Interviewer: The target is the AP complex mu/sigma subunit domain-containing protein.

Target sequence: MIEDLLIINESGALLYNWHPQGFISNGKEDLLSGFLTAINSFATVERGEDIKSLKLRETQIIFERYDELFQKLTFVITTKNEELIEILHAVLHELMEKFPKLFHDSLNREFNGLVTIFRKFDPYMEEIIKSYGLDIVDTILKQVDKGGALKAVIFFIIF

Starting binder: SKKDLIKKLFRYLAKKLKEAGINEFGDAVDEEVDKGSFSLDEVLEIAEKLFSKAAEKSGYSEEEKEQAIKEAKELAKEHYKKNGGWLPKKYLQ

The predicted pose of the binder on its target:
């Protein structure tokens, strides 16, 4: 359901990334971060606008801006589940409420290149995902996609 | 509201289950969303019906079906006690 979750500053630095359990990343999140920053910067400089979404052939990329700190932040989710865009925006808004507060001092100053402190957000990210039931639904649907109707029923009963 | 979004998520799950051919399970999810929870007896009834059908398609013997149903009922009881219902109530509030 969620494929990539990214938090990027205005220079394109990847401050935080998250993937659902069992997702295997190819490790190219920094390239995605740089690409999205370039497109958003072009939209801002040339059009005076922020990019809100980008639709690829199979993937949708949604964005939310947070400009209240020294570092201007962009919160990003990628998904193949177009029907879930509204709930994924709600997830981004919860991130925007919690992440800047937790790391206020680090984000309300010039970026120093250090991102390891932001890993402390992992338990908060997991709490947000669980609070929507996204972990349960993602697990059940993955069993259905593997053609395991019996396994899907068993997982639903256990959950 | 967050509660409404969670309901939409679980209706999406029901839709996907029905598209995969598990209509009774999809209907059970929709009913849970409408009611807020199933009783333990309703969960056990649905689980028994679904396991019997799935076990039949998988070539289980009658003894294997009975054992699988017994195990599913015990798992459903544990899940129901742990979460206060078939779907955790926190997702429907």
């Amino acid at each position: 359901m969620i494929e990539d979750l990214l938090i990027i500053n205005e220079s394109g630095a990847l401050l935080y990334n998250w993937h659902p359990q069992g997702f295997i990343s190819n490790g190219k999140e920094d390239l995605l971060s740089g690409f999205l920053t370039a497109i958003n910067s072009f939209a801002t400089v040339e059009r005076g606008e922020d990019i809100k979404s980008l639709k690829l052939r199979e993937t949708q990329i949604i964005f939310e801006r947070y400009d209240e700190l020294f570092q201007k932040l962009t919160f990003v989710i990628t998904t193949k589940n177009e029907e879930l865009i509204e709930i994924l925006h709600a997830v981004l808004h919860e991130l925007m409420e919690k992440f800047p507060k937790l790391f206020h001092d680090s984000l309300n100053r010039e970026f120093n290149g250090l991102v390891t402190i932001f890993r402390k957000f992992d338990p908060y990210m997991e709490e947000i995902i669980k609070s929507y039931g996204l972990d349960i639904v993602d697990t059940i649907l993955k069993q259905v996609d593997k053609g395991g109707a019996l396994k899907a029923v068993i997982f639903f009963i256990i959950f | 509201s967050k509660k409404d979004l969670i309901k939409k998520l679980f209706r999406y799950l029901a839709k996907k289950l029905k598209e995969a051919g598990i209509n009774e399970f999809g209907d059970a999810v929709d009913e849970e969303v409408d009611k807020g929870s199933f009783s333990l007896d309703e969960v056990l009834e649905i689980a028994e019906k679904l396991f019997s059908k799935a076990a039949e398609k998988s070539g289980y013997s009658e003894e294997e079906k009975e054992q699988a149903i017994k195990e599913a009922k015990e798992l459903a009881k544990e899940h129901y006690k742990k979460n206060g219902g078939w779907l955790p109530k926190k997702y429907l509030q």

Every structure and effect on binding discussed here comes from computation rather than experiment.

If the binder takes V29L, is that edit worth keeping?

Designer: Not especially; predicted binding barely changes. In helix 2, V29 rests against the target's F156, whereas the longer leucine finds no lasting contact. Gains elsewhere, at target F155 and F156, may offset losses at A149 and V153. The starting design remains the current lead.

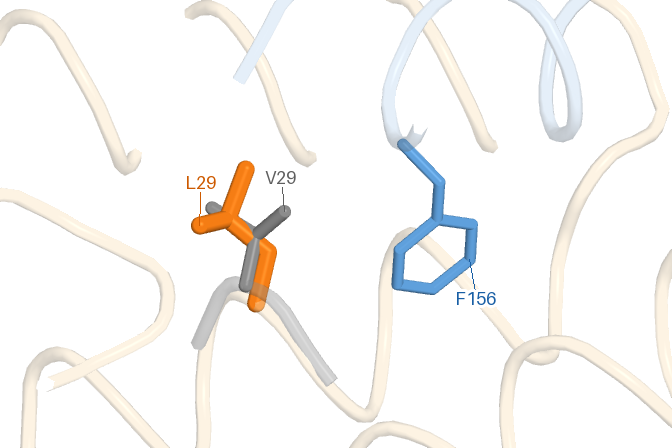
V29L beside target F156, with the old side chain in gray, the new one in orange and the target in blue. Dashes in these pictures mark polar contacts in a single prediction; only those that persist from model to model count as bonds in the text.

Interviewer: Would L9Y/Y12H lose grip on the target?

Designer: Yes, its predicted grip loosens greatly, so it is dropped. In helix 1, L9 nestles among target L84, I87, L134 and V137, while Y12 hydrogen-bonds to target N81. The variant cannot be placed reliably. Tyrosine may be too bulky for the leucine's hydrophobic site, but either edit could be responsible.

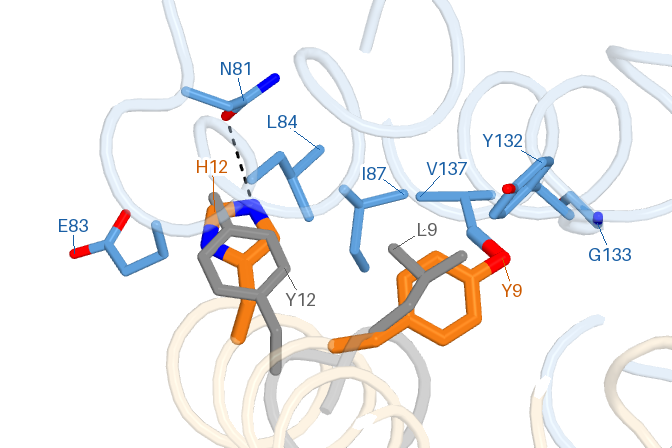
L9Y/Y12H with target N81, L84, I87 and V137.

Interviewer: How does Y12E/Y91L rank against the current lead?

Designer: Level in predicted binding, so the lead stays. E12 gives up the hydrogen bond to target N81 and sits near the like charge of E83. In the binder's tail, L91 loses tyrosine's bond to the target's K130 backbone. New contacts with target I140 and V144 may compensate.

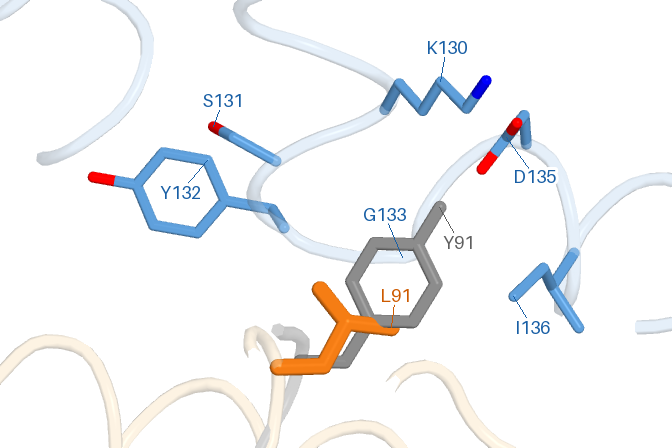
Y91L near target K130, S131, Y132 and G133.

Interviewer: Would A20Y be worth adopting?

Designer: Not especially; modelled binding hardly moves. A20 in helix 1 only grazes target V144. Tyrosine leans on that valine and hydrogen-bonds to target D145, yet the added contacts bring no clear benefit, and alanine stays.

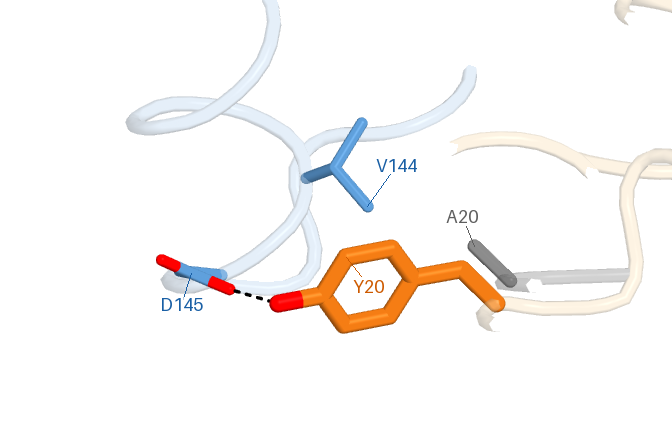
A20Y beside target V144 and D145.

Interviewer: Does Y91Q loosen the binder's hold?

Designer: No, the computed hold is about the same, and the lead is unchanged. Glutamine touches target S131 in place of tyrosine's contacts with K130, Y132, G133 and I136. The binder shifts, and its H79 loses hydrogen bonds to the target backbone. The ring at position 91 appears dispensable.

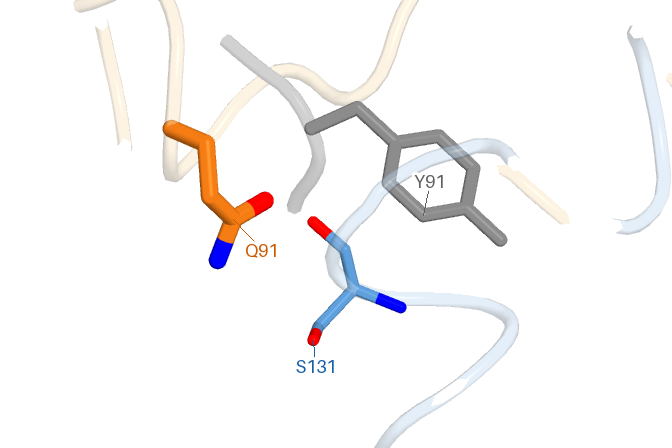
Y91Q near target S131, with the old binder laid onto the new pose.

Interviewer: Where does E32V rank?

Designer: Far above the current lead in predicted binding, so it takes over. E32 in helix 2 has no stable partner on the target, while valine presses against target F156. A small hydrophobic side chain probably suits that aromatic ring better than a carboxylate, which is costly to bury. The binder's F10, I22 and F25 also gain contacts with target F159, V144 and I140, respectively.

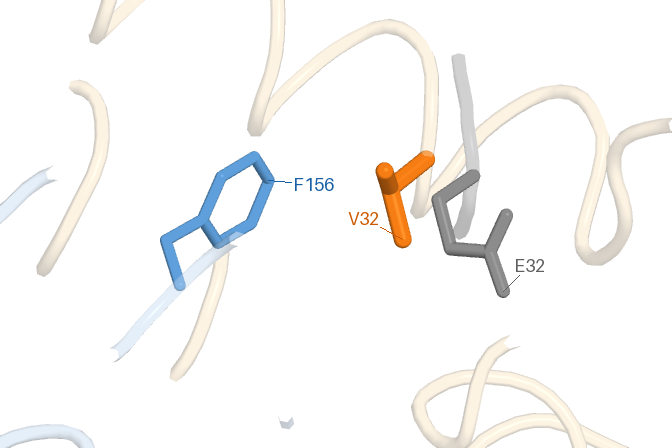
E32V beside target F156.

Interviewer: With E32V in place, is F10E worth keeping?

Designer: No, predicted binding declines sharply. From helix 1, F10 touches target V137 and F159; glutamate holds neither. The binder's W86 also loses its bonds to the backbone of target F156 and I157. A charge in place of this ring likely unsettles the surrounding hydrophobic cluster.

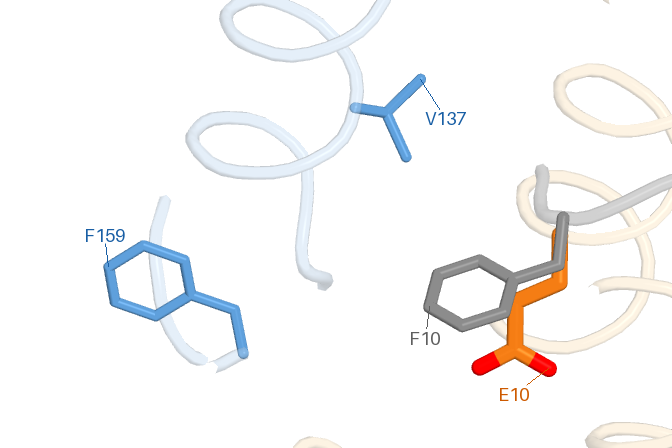
F10E with target V137 and F159.

Interviewer: Would H79L lose grip?

Designer: Yes, the modelled grip loosens, so histidine stays. H79 in helix 4 lies against target I158, whereas leucine meets I157. Meanwhile, the binder's F10 parts from target F159, and its V32 and L50 from target F156. Leucine may be nudging the target's end out of a favorable arrangement.

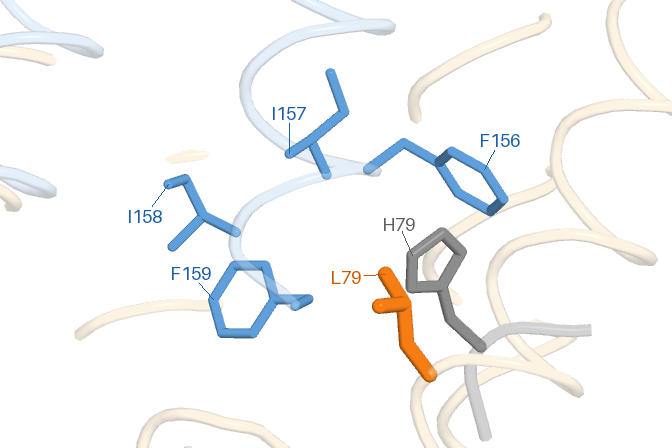
H79L with target F156, I157, I158 and F159.

Interviewer: How should L5D/S58D be ranked?

Designer: Level with the current lead in the predictions, and it is not carried forward. L5 in helix 1 sits against target E86 and I87, while aspartate only brushes that area. In helix 3, D58 gains a hydrogen bond to the backbone of target L150, which serine scarcely reaches. A loss and a gain may cancel, or both may be small.

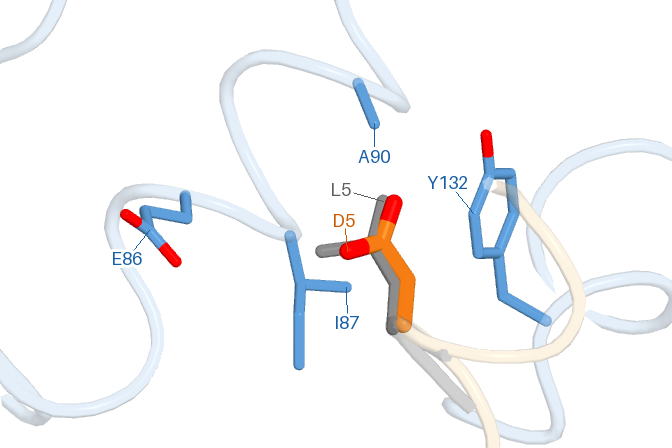
L5D near target E86, I87, A90 and Y132.

Interviewer: Is there any value in adopting N23D/A47V?

Designer: Little; expected binding barely changes, so the lead stands. Position 23 in helix 2 makes no sustained target contact with either side chain. In helix 3, valine meets target I157 just as alanine does, suggesting room for the extra bulk but no need for it.

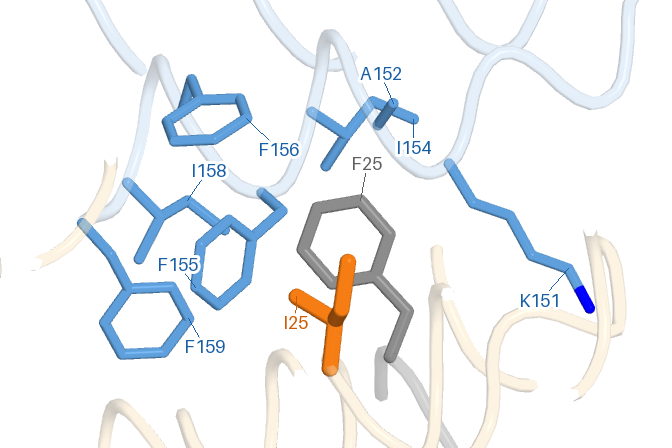
A47V beside target I157.

Interviewer: Would F25I weaken the hold?

Designer: Yes, the predicted hold weakens, and it is set aside. F25 in helix 2 spans target I140, A152, V153 and F156. Isoleucine meets I154 and F155 instead, and the binder's V32 loses target F156. The shorter, branched side chain seems a poor substitute for the broad ring.

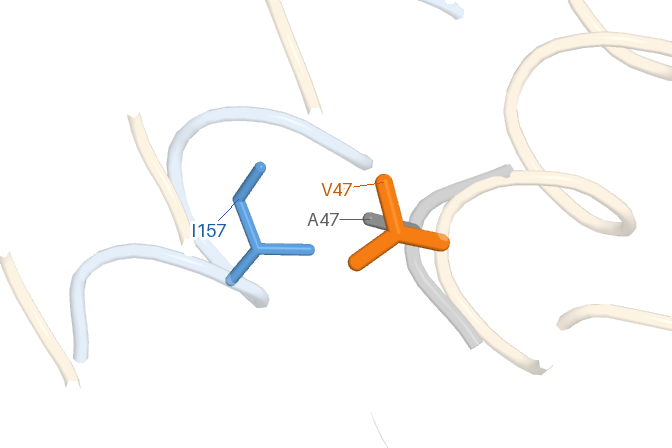
F25I with target A152, I154, F155 and F156.

Interviewer: How does F51V/S58D compare with the current lead?

Designer: It ranks higher in predicted binding, so both edits join E32V. In helix 3, V51 keeps target L150 but gives up phenylalanine's reach to V153 and I154. D58 hydrogen-bonds to the backbone of target A149 and L150, a natural role for a carboxylate facing amide groups. Neither edit appears alone, and S58D paired with L5D is neutral, so the credit belongs to the pair.

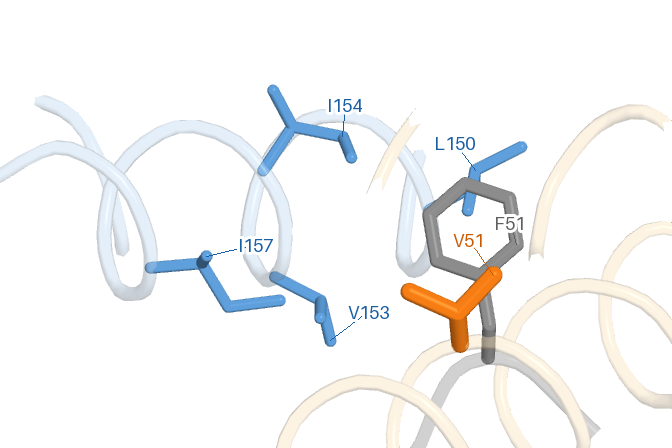
F51V with target L150, V153, I154 and I157.

Interviewer: On that lead, would H79A be worth keeping?

Designer: Not especially; computed binding barely changes, and H79 stays. Alanine still touches target I158, though it loses histidine's bonds to the backbone of I158 and F159. Those bonds seem to matter little. Leucine's cost on the earlier lead may therefore reflect its shape more than the absence of histidine.

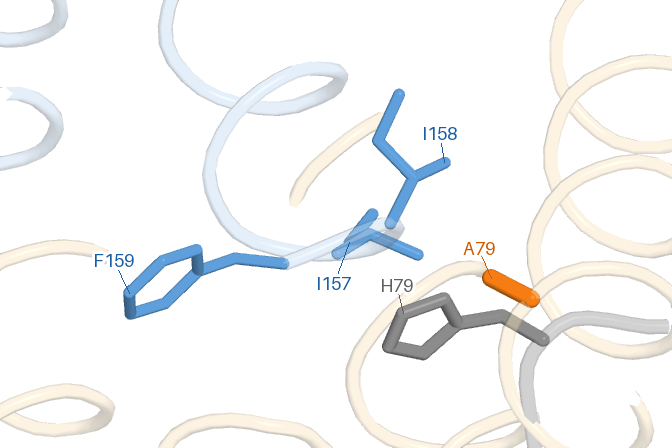
H79A near target I157, I158 and F159.

Interviewer: Does K2H/F25Y lose grip on the target?

Designer: Yes, its predicted grip loosens, so the lead is unchanged. In helix 1, H2 lacks lysine's salt bridge to target E94 and hydrogen bond to S131. Y25 retains phenylalanine's contacts and adds a bond to the target's A152 backbone. The cost could come from the lost charge pair or from a hydroxyl in hydrophobic surroundings; this step cannot separate them.

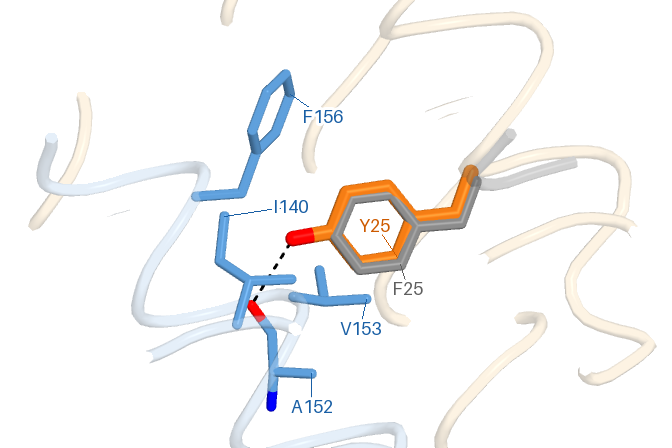
F25Y among target I140, A152, V153 and F156.

Interviewer: Where would F25I/V29A rank?

Designer: Below the current lead in modelled binding, so it is dropped. I25 keeps target V153 and F156 but loses I140 and A152. A29 still touches target F156, while the binder's V32 no longer does. This agrees with F25I alone, though V29A's share is unknown.

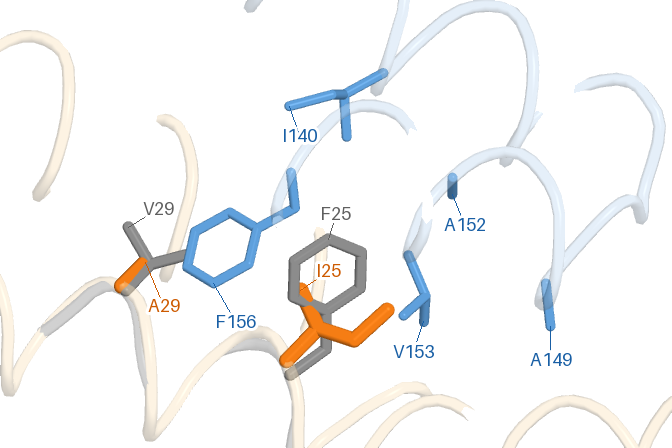
F25I/V29A with target I140, A152, V153 and F156.

Interviewer: Should L50F/D58L be kept?

Designer: No, predicted binding falls steeply. In helix 3, L50 touches target V153 and F156, but the larger phenylalanine retains only V153. L58 rests on target L150, yet its side chain cannot make aspartate's hydrogen bonds. Poorer fit at 50, lost bonds at 58 or both could explain the drop.

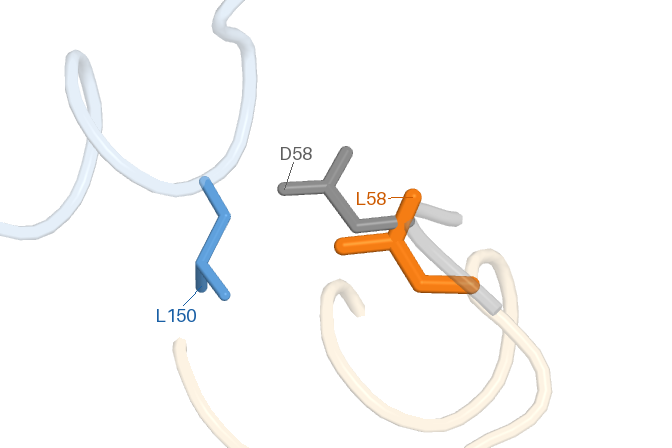
D58L near target L150, with the old binder laid onto the new pose.

Interviewer: Would F25M loosen the grip?

Designer: No, the expected grip stays about the same, and F25 remains. Methionine reaches the same target residues, I140, A152, V153 and F156. Its long, flexible chain apparently fills the site as isoleucine cannot, suggesting that hydrophobic reach matters more than aromaticity.

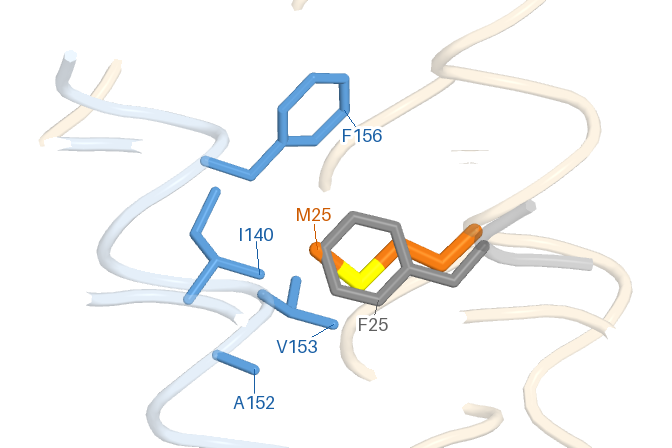
F25M among target I140, A152, V153 and F156.

Interviewer: How does L87P rank against the current lead?

Designer: Above it in predicted binding, so it is carried forward. In the loop after helix 4, both leucine and proline touch target F159. The binder's W86 now meets F159 too, and its Y91 reaches target I136, although H79 loses its bonds to the target backbone. Proline restricts the backbone and may hold this loop in a shape that fits.

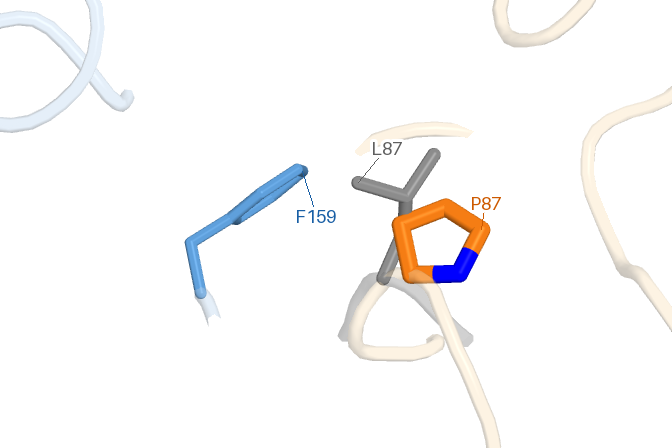
L87P beside target F159.

Interviewer: Which design is best overall?

Designer: The one carrying E32V/F51V/S58D/L87P. It is predicted to bind far better than the start, and its interface is modelled with confidence.

Final binder: SKKDLIKKLFRYLAKKLKEAGINEFGDAVDEVVDKGSFSLDEVLEIAEKLVSKAAEKDGYSEEEKEQAIKEAKELAKEHYKKNGGWPPKKYLQ

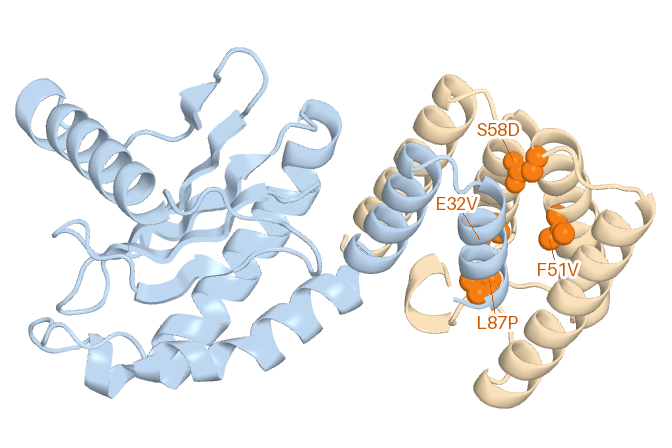
The whole final complex, with the target pale blue, the binder pale orange and the side chains of E32V/F51V/S58D/L87P as orange spheres.

Interviewer: What does this target want from a binder?

Designer: The predictions favor a close hydrophobic fit around the target's end, from L150 to F159. Target F156 is surrounded by binder positions 25, 29, 32 and 50. Valine in place of glutamate at 32 gives the clearest gain, while 25 does well with phenylalanine or methionine. Around target F159, they favor the binder's F10 and a loop with proline at 87 next to W86. Near target L150, V51 and D58 help as a pair, although D58's hydrogen bonds are not evident in the final model.

Helix 1 covers another hydrophobic patch, with L9 and L13 on target V137. Its K2, K8 and K15 pair with target E94, E86 and E83, though no step isolates their value.

The predictions argue against glutamate at 10, isoleucine at 25 and leucine at 79, and against the pairs L9Y/Y12H, K2H/F25Y and L50F/D58L. Positions 20, 23, 47 and 91 tolerate the edits tried. Overall, they favor side chains that match the shape of the hydrophobic sites, and an added hydrogen bond alone is no assurance of tighter predicted binding.